Engineer: A methionine ringed by binder side chains marks this site on our target, an HTH hxlR-type domain-containing protein.

The target sequence: MQTDVNKERICPVAKTLSLIGGKWKGLLIYRLIDGKKRFNELQRMNPRISHRSLTLQLRELEASGLIKRTVYPVIPPKVEYELTELGQSMKPIIIAMYQWGRDYQDKESEGTASAKQTR

The starting minibinder, 70 residues long: SEDDDDEEEEFFRHARAMAREFRRRVRENGGSPLAVASSGVEGLAAALAAKIVSDETGEPDDFVDLLLSQ

Modelled complex:
């Protein structure tokens, strides 16, 4: 009955990679952390992604439940994208990836010098 | 080559550095990408970076493929 619900869980690692592991998806989530954005805003913030690819990435993120697309009934139509609660839960992973990469770079720039002490 | 362009390039540069570190840690951990990716937020972030780089380059990553088969 209810006892089998947990047996069909996907590994948390595999689920996370499948949800946000695309070339652009992590960066797009990063751009939405501080609030909703329109398509043109996201395009300007990510100049190397094509219009077609951005459209596809946003559709996939919406289908995965990570973002919400809101169409306002005005003329011309206004469309905004924002993180869902699930999308917000990915923030610690995205930030860790960015921060850890930065720390690794800083360590390489400082060279190999380290303080060592004998016991 | 404005501030936004630099930040986008920086994001991928950091992902590439983490992807290299992920692969190094997997080899040090007896070839177990799951052990590395499950070690905490940083391990998961490193695995994510490897996935991003694999998708960016189009090059398959056997450690990432193993994680996705879990």
């Amino acid at each position: 009955m209810q006892t089998d619900v947990n047996k069909e869980r996907i590994c948390p690692v595999a689920k996370t990679l499948s949800l946000i592991g695309g070339k652009w998806k992590g960066l797009l989530i990063y751009r939405l952390i501080d609030g909703k954005k329109r398509f043109n805003e996201l395009q300007r913030m990510n100049p190397r992604i094509s219009h077609r690819s951005l459209t596809l990435q946003l559709r996939e993120l919406e289908a995965s439940g990570l973002i919400k697309r809101t169409v306002y009934p005005v003329i011309p139509p206004k469309v905004e994208y924002e993180l869902t609660e699930l999308g917000q839960s990915m923030k610690p992973i995205i930030i860790a990836m960015y921060q850890w990469g930065r720390d690794y770079q800083d360590k390489e720039s400082e060279g190999t010098a380290s303080a060592k002490q004998t016991r | 080559s404005e501030d936004d362009d630099d930040e986008e390039e920086e994001f991928f540069r950091h992902a590439r550095a983490m992807a290299r570190e992920f692969r190094r840690r997997v080899r040090e951990n007896g070839g177990s990408p799951l052990a590395v990716a499950s070690s905490g937020v940083e391990g998961l972030a490193a695995a994510l970076a490897a996935k991003i780089v694999s998708d960016e380059t189009g090059e398959p990553d056997d450690f990432v493929d193993l994680l996705l088969s879990q």

How do they meet?

Analyst: The binder's first and third helices cover that methionine, the target's Met97, while acidic residues near the binder's N-terminus reach the target's Arg31 and Arg48. All the structures and changes in binding here are computed, and none is measured.

Engineer: Every change is to the binder. What happens with p.Phe11Thr and p.Arg13Pro?

Analyst: They are expected to hurt badly, leaving no reliable binding pose. Phe11, in the first helix, lay against the target's Gly26, Leu27, Met97 and Tyr98, and Arg13 against its Gln105. Threonine covers less surface and proline disrupts helices, so either could be responsible.

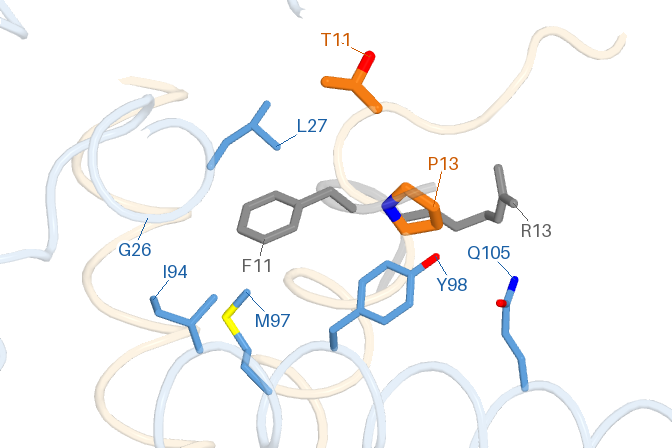
Changes p.Phe11Thr and p.Arg13Pro on the earlier pose, with old side chains gray, new ones orange, and target residues, including Met97 and Gln105, blue. Each close-up shows one of several predicted models, with close polar atoms joined by dashes; some don't hold up in repeat predictions, and the text doesn't count them.

Engineer: What about p.His14Glu with p.Arg25Trp?

Analyst: The modelled interaction gets far weaker, with no dependable placement. His14 hydrogen-bonded to the target's Gln105 and Tyr98 backbone, while Arg25 only grazed its Trp100. Glutamate may be a poor substitute for the ring, but the effects can't be separated.

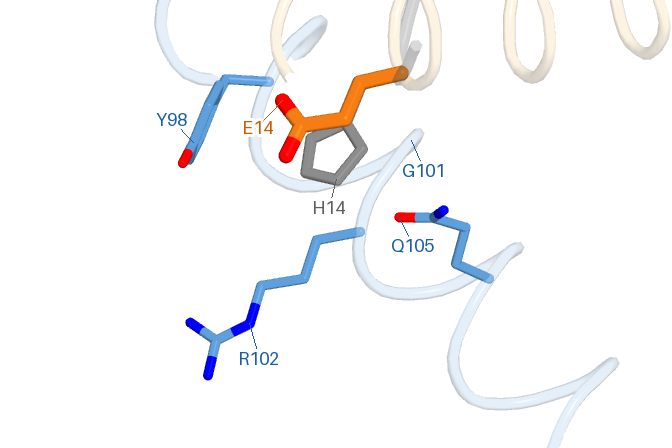
Change p.His14Glu on the earlier pose, near the target's Tyr98 and Gln105.

Engineer: And p.Arg25Gly alone?

Analyst: It is predicted to destabilize the complex severely, and the pose becomes uncertain. Losing a faint contact with the target's Trp100 hardly explains that; flexible glycine may loosen the binder's first helix.

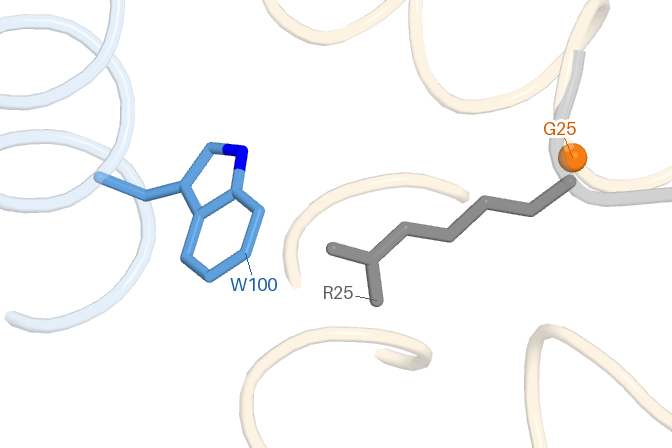
Change p.Arg25Gly beside the target's Trp100.

Engineer: How do p.Asp5Glu and p.Phe11Ala fare?

Analyst: Expect them to hurt greatly; no convincing pose emerges. Asp5, which touched the target's Pro47, keeps its charge as glutamate. I suspect the loss of the ring over the target's Leu27 and Met97 more, though it isn't isolated.

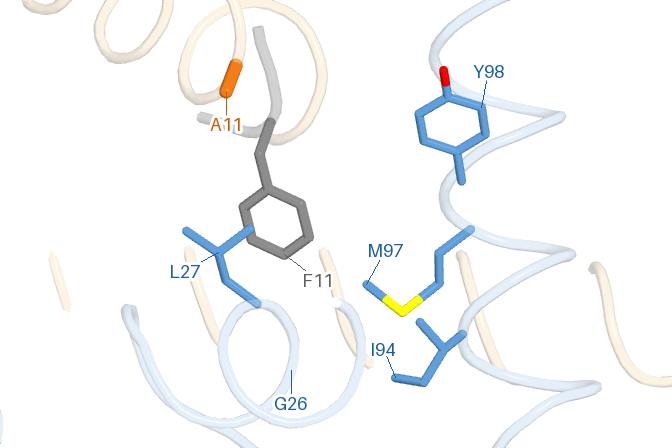
Change p.Phe11Ala near the target's Leu27, Met97 and Tyr98.

Engineer: Suppose we combine p.Phe11Val and p.Met18Gln?

Analyst: The modelled interaction weakens sharply, without a trustworthy pose. Valine is hydrophobic but lacks phenylalanine's reach. Met18 rested on the target's Met97, Trp100 and Gly101, a largely nonpolar patch that may suit glutamine's amide poorly.

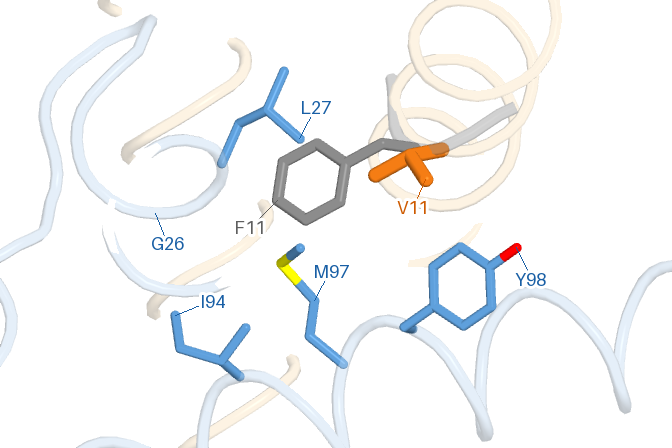
Change p.Phe11Val on the earlier pose, by the target's Leu27 and Met97.

Engineer: What do p.Ala37Phe and p.Gln70Trp do?

Analyst: Strong destabilization is predicted, with the binder's position unresolved. Ala37, in the second helix, touched the target's Val13, and the terminal Gln70 touched its Cys11. Either large ring might crowd this edge of the site.

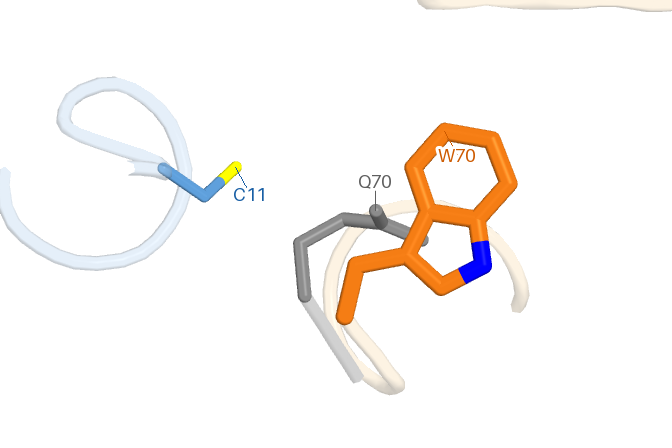
Change p.Gln70Trp next to the target's Cys11.

Engineer: How about p.Glu10Asp with p.Ile52Val?

Analyst: That pair is expected to hurt considerably, and gives no credible pose. Glu10 hydrogen-bonded to the target's Tyr98, and Ile52, in the third helix, leaned on its Met97. Each loses one carbon, perhaps enough to fall short of its partner.

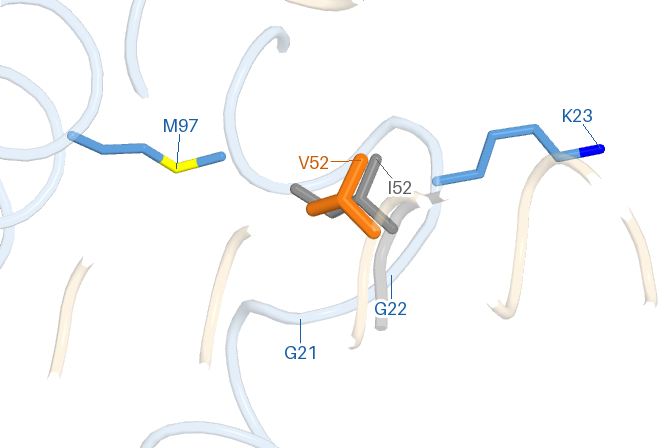
Change p.Ile52Val near the target's Lys23 and Met97.

Engineer: And p.Phe11His with p.Glu21Lys?

Analyst: The modelled interaction is much weaker, its geometry uncertain. Histidine keeps a ring, but a smaller, more polar one, against the target's Leu27 and Met97. Lysine reverses the charge beside the target's Trp100, which could also matter.

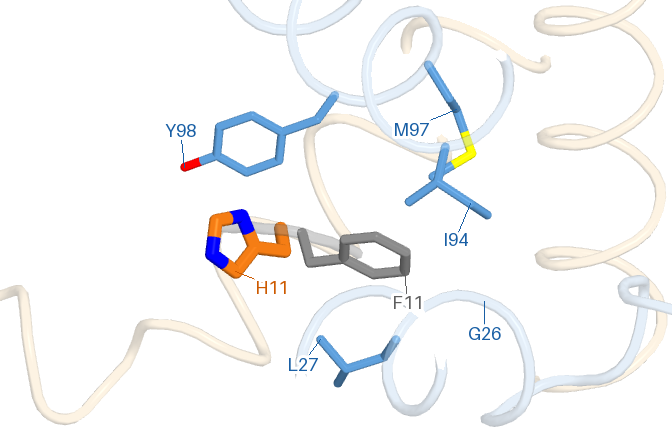
Change p.Phe11His on the earlier pose, facing the target's Leu27, Met97 and Tyr98.

Engineer: What comes of p.Glu7Leu and p.Lys51Met?

Analyst: They are predicted to destabilize the complex heavily, with no reliable pose. Glu7 had a hydrogen bond to the target's Tyr30 and a salt bridge to its Arg31, and leucine can make neither. Lys51, by the target's Gly21, also loses its charge, so the cause stays open.

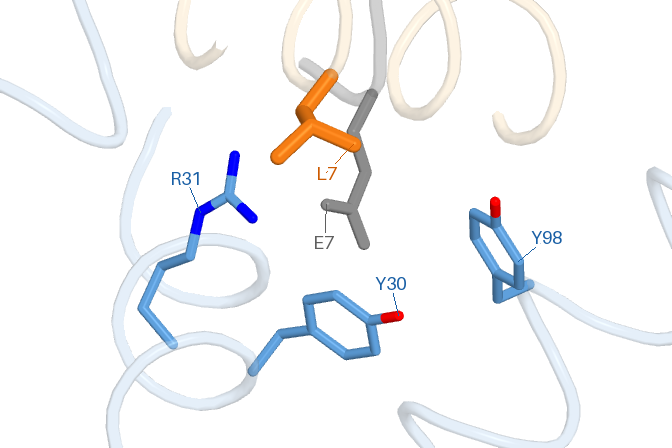
Change p.Glu7Leu on the earlier pose, beside the target's Tyr30 and Arg31.

Engineer: What about p.His14Phe together with p.Glu56Ala?

Analyst: These are expected to help, and both enter the best design so far. Phe14 gives up histidine's hydrogen bonds but lies against the target's Tyr98, Gly101, Arg102 and Gln105, suggesting that packing can replace them. Ala56 still touches the target's Lys23. Neither change can take sole credit.

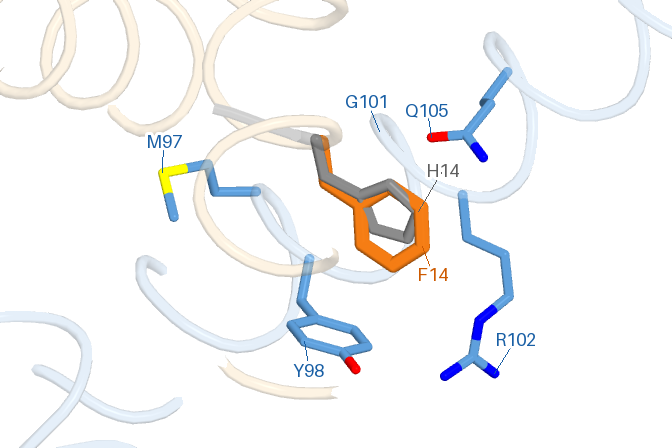
Change p.His14Phe against the target's Tyr98, Gly101, Arg102 and Gln105.

Engineer: On that design, how do p.Ala45Val and p.Leu68Val do?

Analyst: The modelled interaction gets far weaker, and no pose is convincing. Ala45 nestled against the target's Ile93, Ala96 and Met97, where branched valine may not fit. Shortening Leu68, in the fourth helix, could also cost its contact with the target's Ala14 and Leu17.

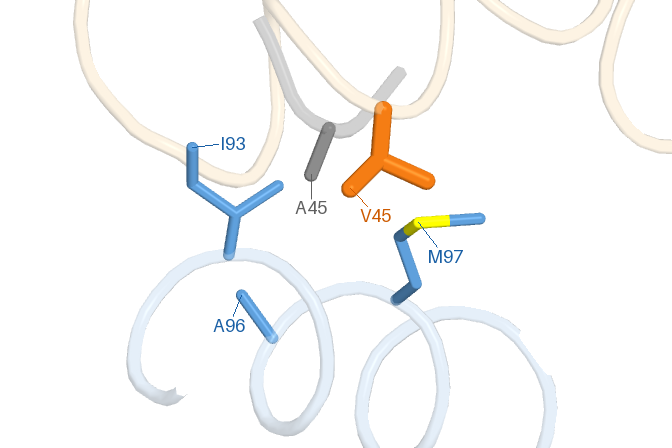
Change p.Ala45Val by the target's Ile93, Ala96 and Met97.

Engineer: And p.Ala17Leu by itself?

Analyst: It is predicted to stabilize the complex substantially, and is carried forward. Like alanine, the binder's new leucine touches the target's Tyr104, but it probably buries more of that ring. The gain comes even as Glu21 loses contact with that tyrosine and Arg25 with the target's Trp100.

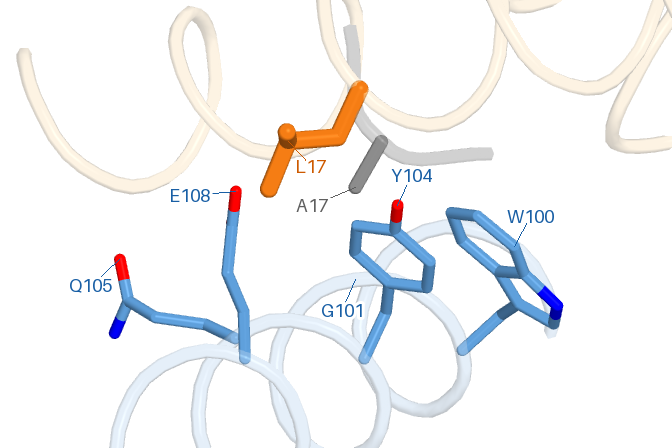
Change p.Ala17Leu near the target's Trp100 and Tyr104.

Engineer: What follows from p.Phe12Tyr and p.Asp55Met?

Analyst: The modelled interaction stays about level, so neither is kept. Tyr12 gains a hydrogen bond to the target's Lys23 backbone and keeps its Leu27 contact, but leaves its Trp24. Met55 trades a hydrogen bond to the target's Gly22 backbone for contact with Lys23. Gains and losses may cancel.

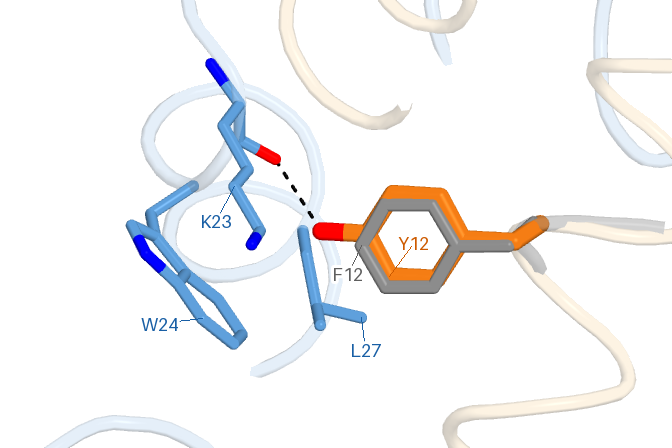
Change p.Phe12Tyr beside the target's Lys23, Trp24 and Leu27.

Engineer: How about p.Glu8Thr with p.Phe14Val?

Analyst: They are expected to make little difference, and the best design so far stands. Thr8 loses the salt bridge to the target's Arg48 but hydrogen-bonds to its Arg31 and Met45 backbone. Val14 touches only the target's Met97 and Gly101. Apparently the bridge and the ring are dispensable in this combination.

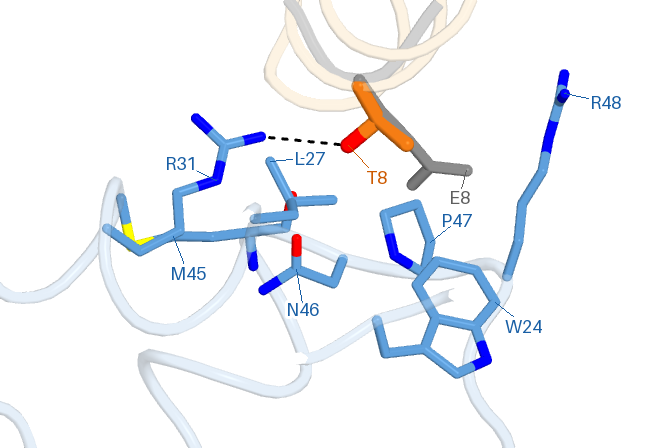
Change p.Glu8Thr among the target's Arg31, Met45 and Arg48.

Engineer: What does p.Met18Asp do?

Analyst: A large destabilization is predicted, with no dependable pose. Met18 covered the target's Met97 and Trp100. Short, charged aspartate probably loses that packing and is costly to bury there.

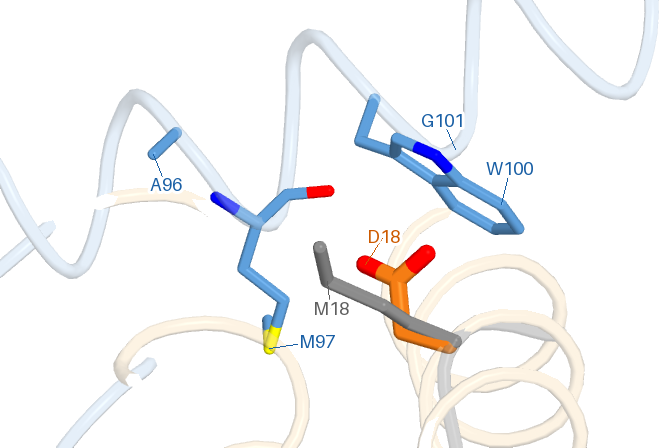
Change p.Met18Asp on the earlier pose, by the target's Met97 and Trp100.

Engineer: And p.Leu17Arg with p.Lys51Tyr?

Analyst: Together they should hurt badly in the model, which no longer places the binder reliably. Arginine puts a charge where leucine met the target's Tyr104, possibly undoing that hydrophobic contact. Lys51 only skimmed the target's Leu17, Gly21 and Gly22, but a bulky tyrosine there could contribute.

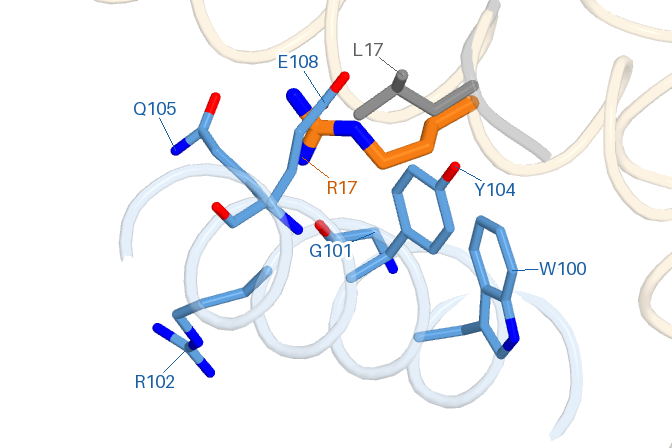
Change p.Leu17Arg on the earlier pose, near the target's Trp100 and Tyr104.

Engineer: What happens with p.Glu8Phe?

Analyst: The modelled interaction gets much weaker. Phe8 touches the target's Lys23, Trp24 and Leu27, but loses its Asn46 and the Arg48 salt bridge, while the binder's Phe12 comes off Leu27. The threonine variant tolerated losing that bridge, so bulk or the lack of replacement hydrogen bonds is the likelier problem.

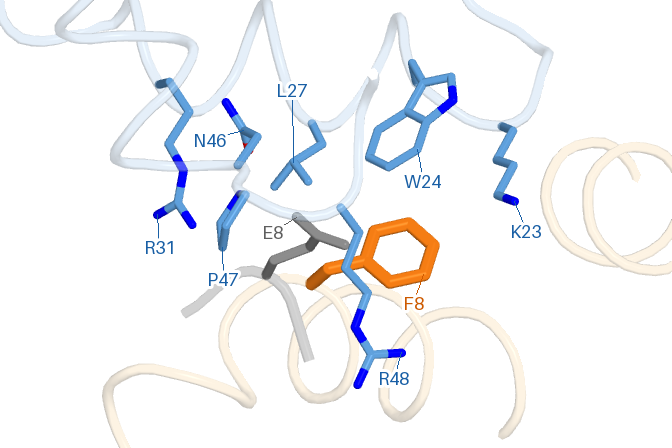
Change p.Glu8Phe near the target's Trp24, Leu27 and Arg48.

Engineer: And p.Glu10Arg with p.Phe14Tyr?

Analyst: The pair is predicted to stabilize the complex, and both stay. Tyr14 keeps phenylalanine's partners, while Arg10 loses the hydrogen bond to the target's Tyr98 and scarcely reaches it. The binder's Glu7 gains a hydrogen bond to the target's Tyr30 but loses its salt bridge to Arg31. These contacts don't clearly explain the improvement.

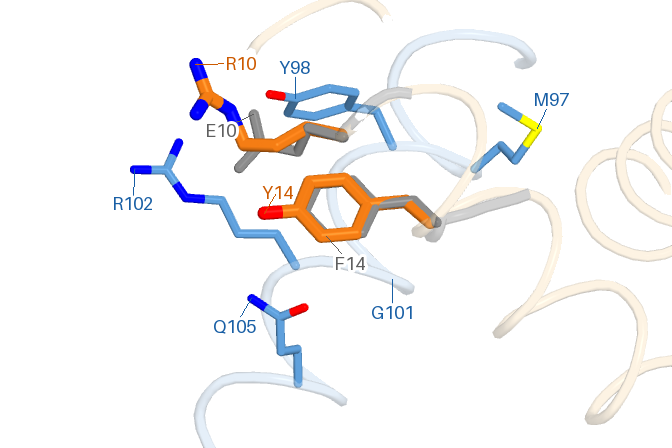
Changes p.Phe14Tyr and p.Glu10Arg near the target's Tyr98, Arg102 and Gln105.

Engineer: Which design is best overall?

Analyst: That last variant, carrying p.Glu10Arg, p.His14Tyr, p.Ala17Leu and p.Glu56Ala. Its modelled interaction is far stronger than the starting design's, and its interface is predicted with confidence.

Its sequence: SEDDDDEEERFFRYARLMAREFRRRVRENGGSPLAVASSGVEGLAAALAAKIVSDATGEPDDFVDLLLSQ

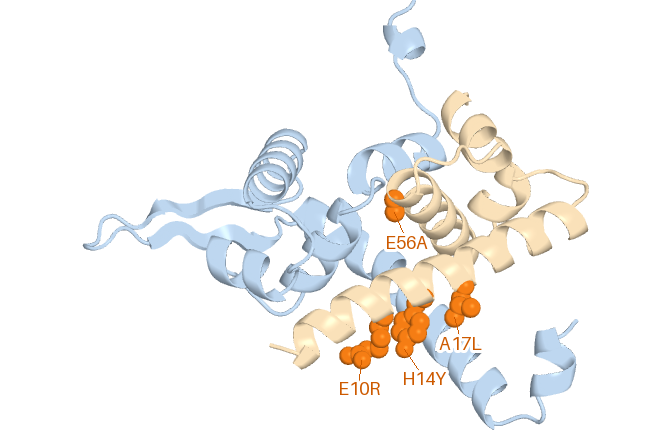
The final complex, target pale blue and binder pale orange, with side chains that differ from the start as orange spheres.

Engineer: So what does this target want from a binder?

Analyst: The predictions favor hydrophobic cover along the target's helix from Met97 to Tyr104. The clearest cases are leucine at binder position 17, against Tyr104, and methionine at 18, against Met97 and Trp100. They also favor keeping Phe11, Ile52 and a small Ala45 around the target's Met97, though those were only changed in pairs. Binder position 14 does well with phenylalanine or tyrosine, without strictly needing a ring.

Near the target's Tyr30, Arg31 and Arg48, they favor polar partners such as the binder's Glu7 and Glu8. They argue against aspartate at binder position 18, phenylalanine at 8 and glycine at 25, and less certainly against a smaller residue at 11 or arginine at 17.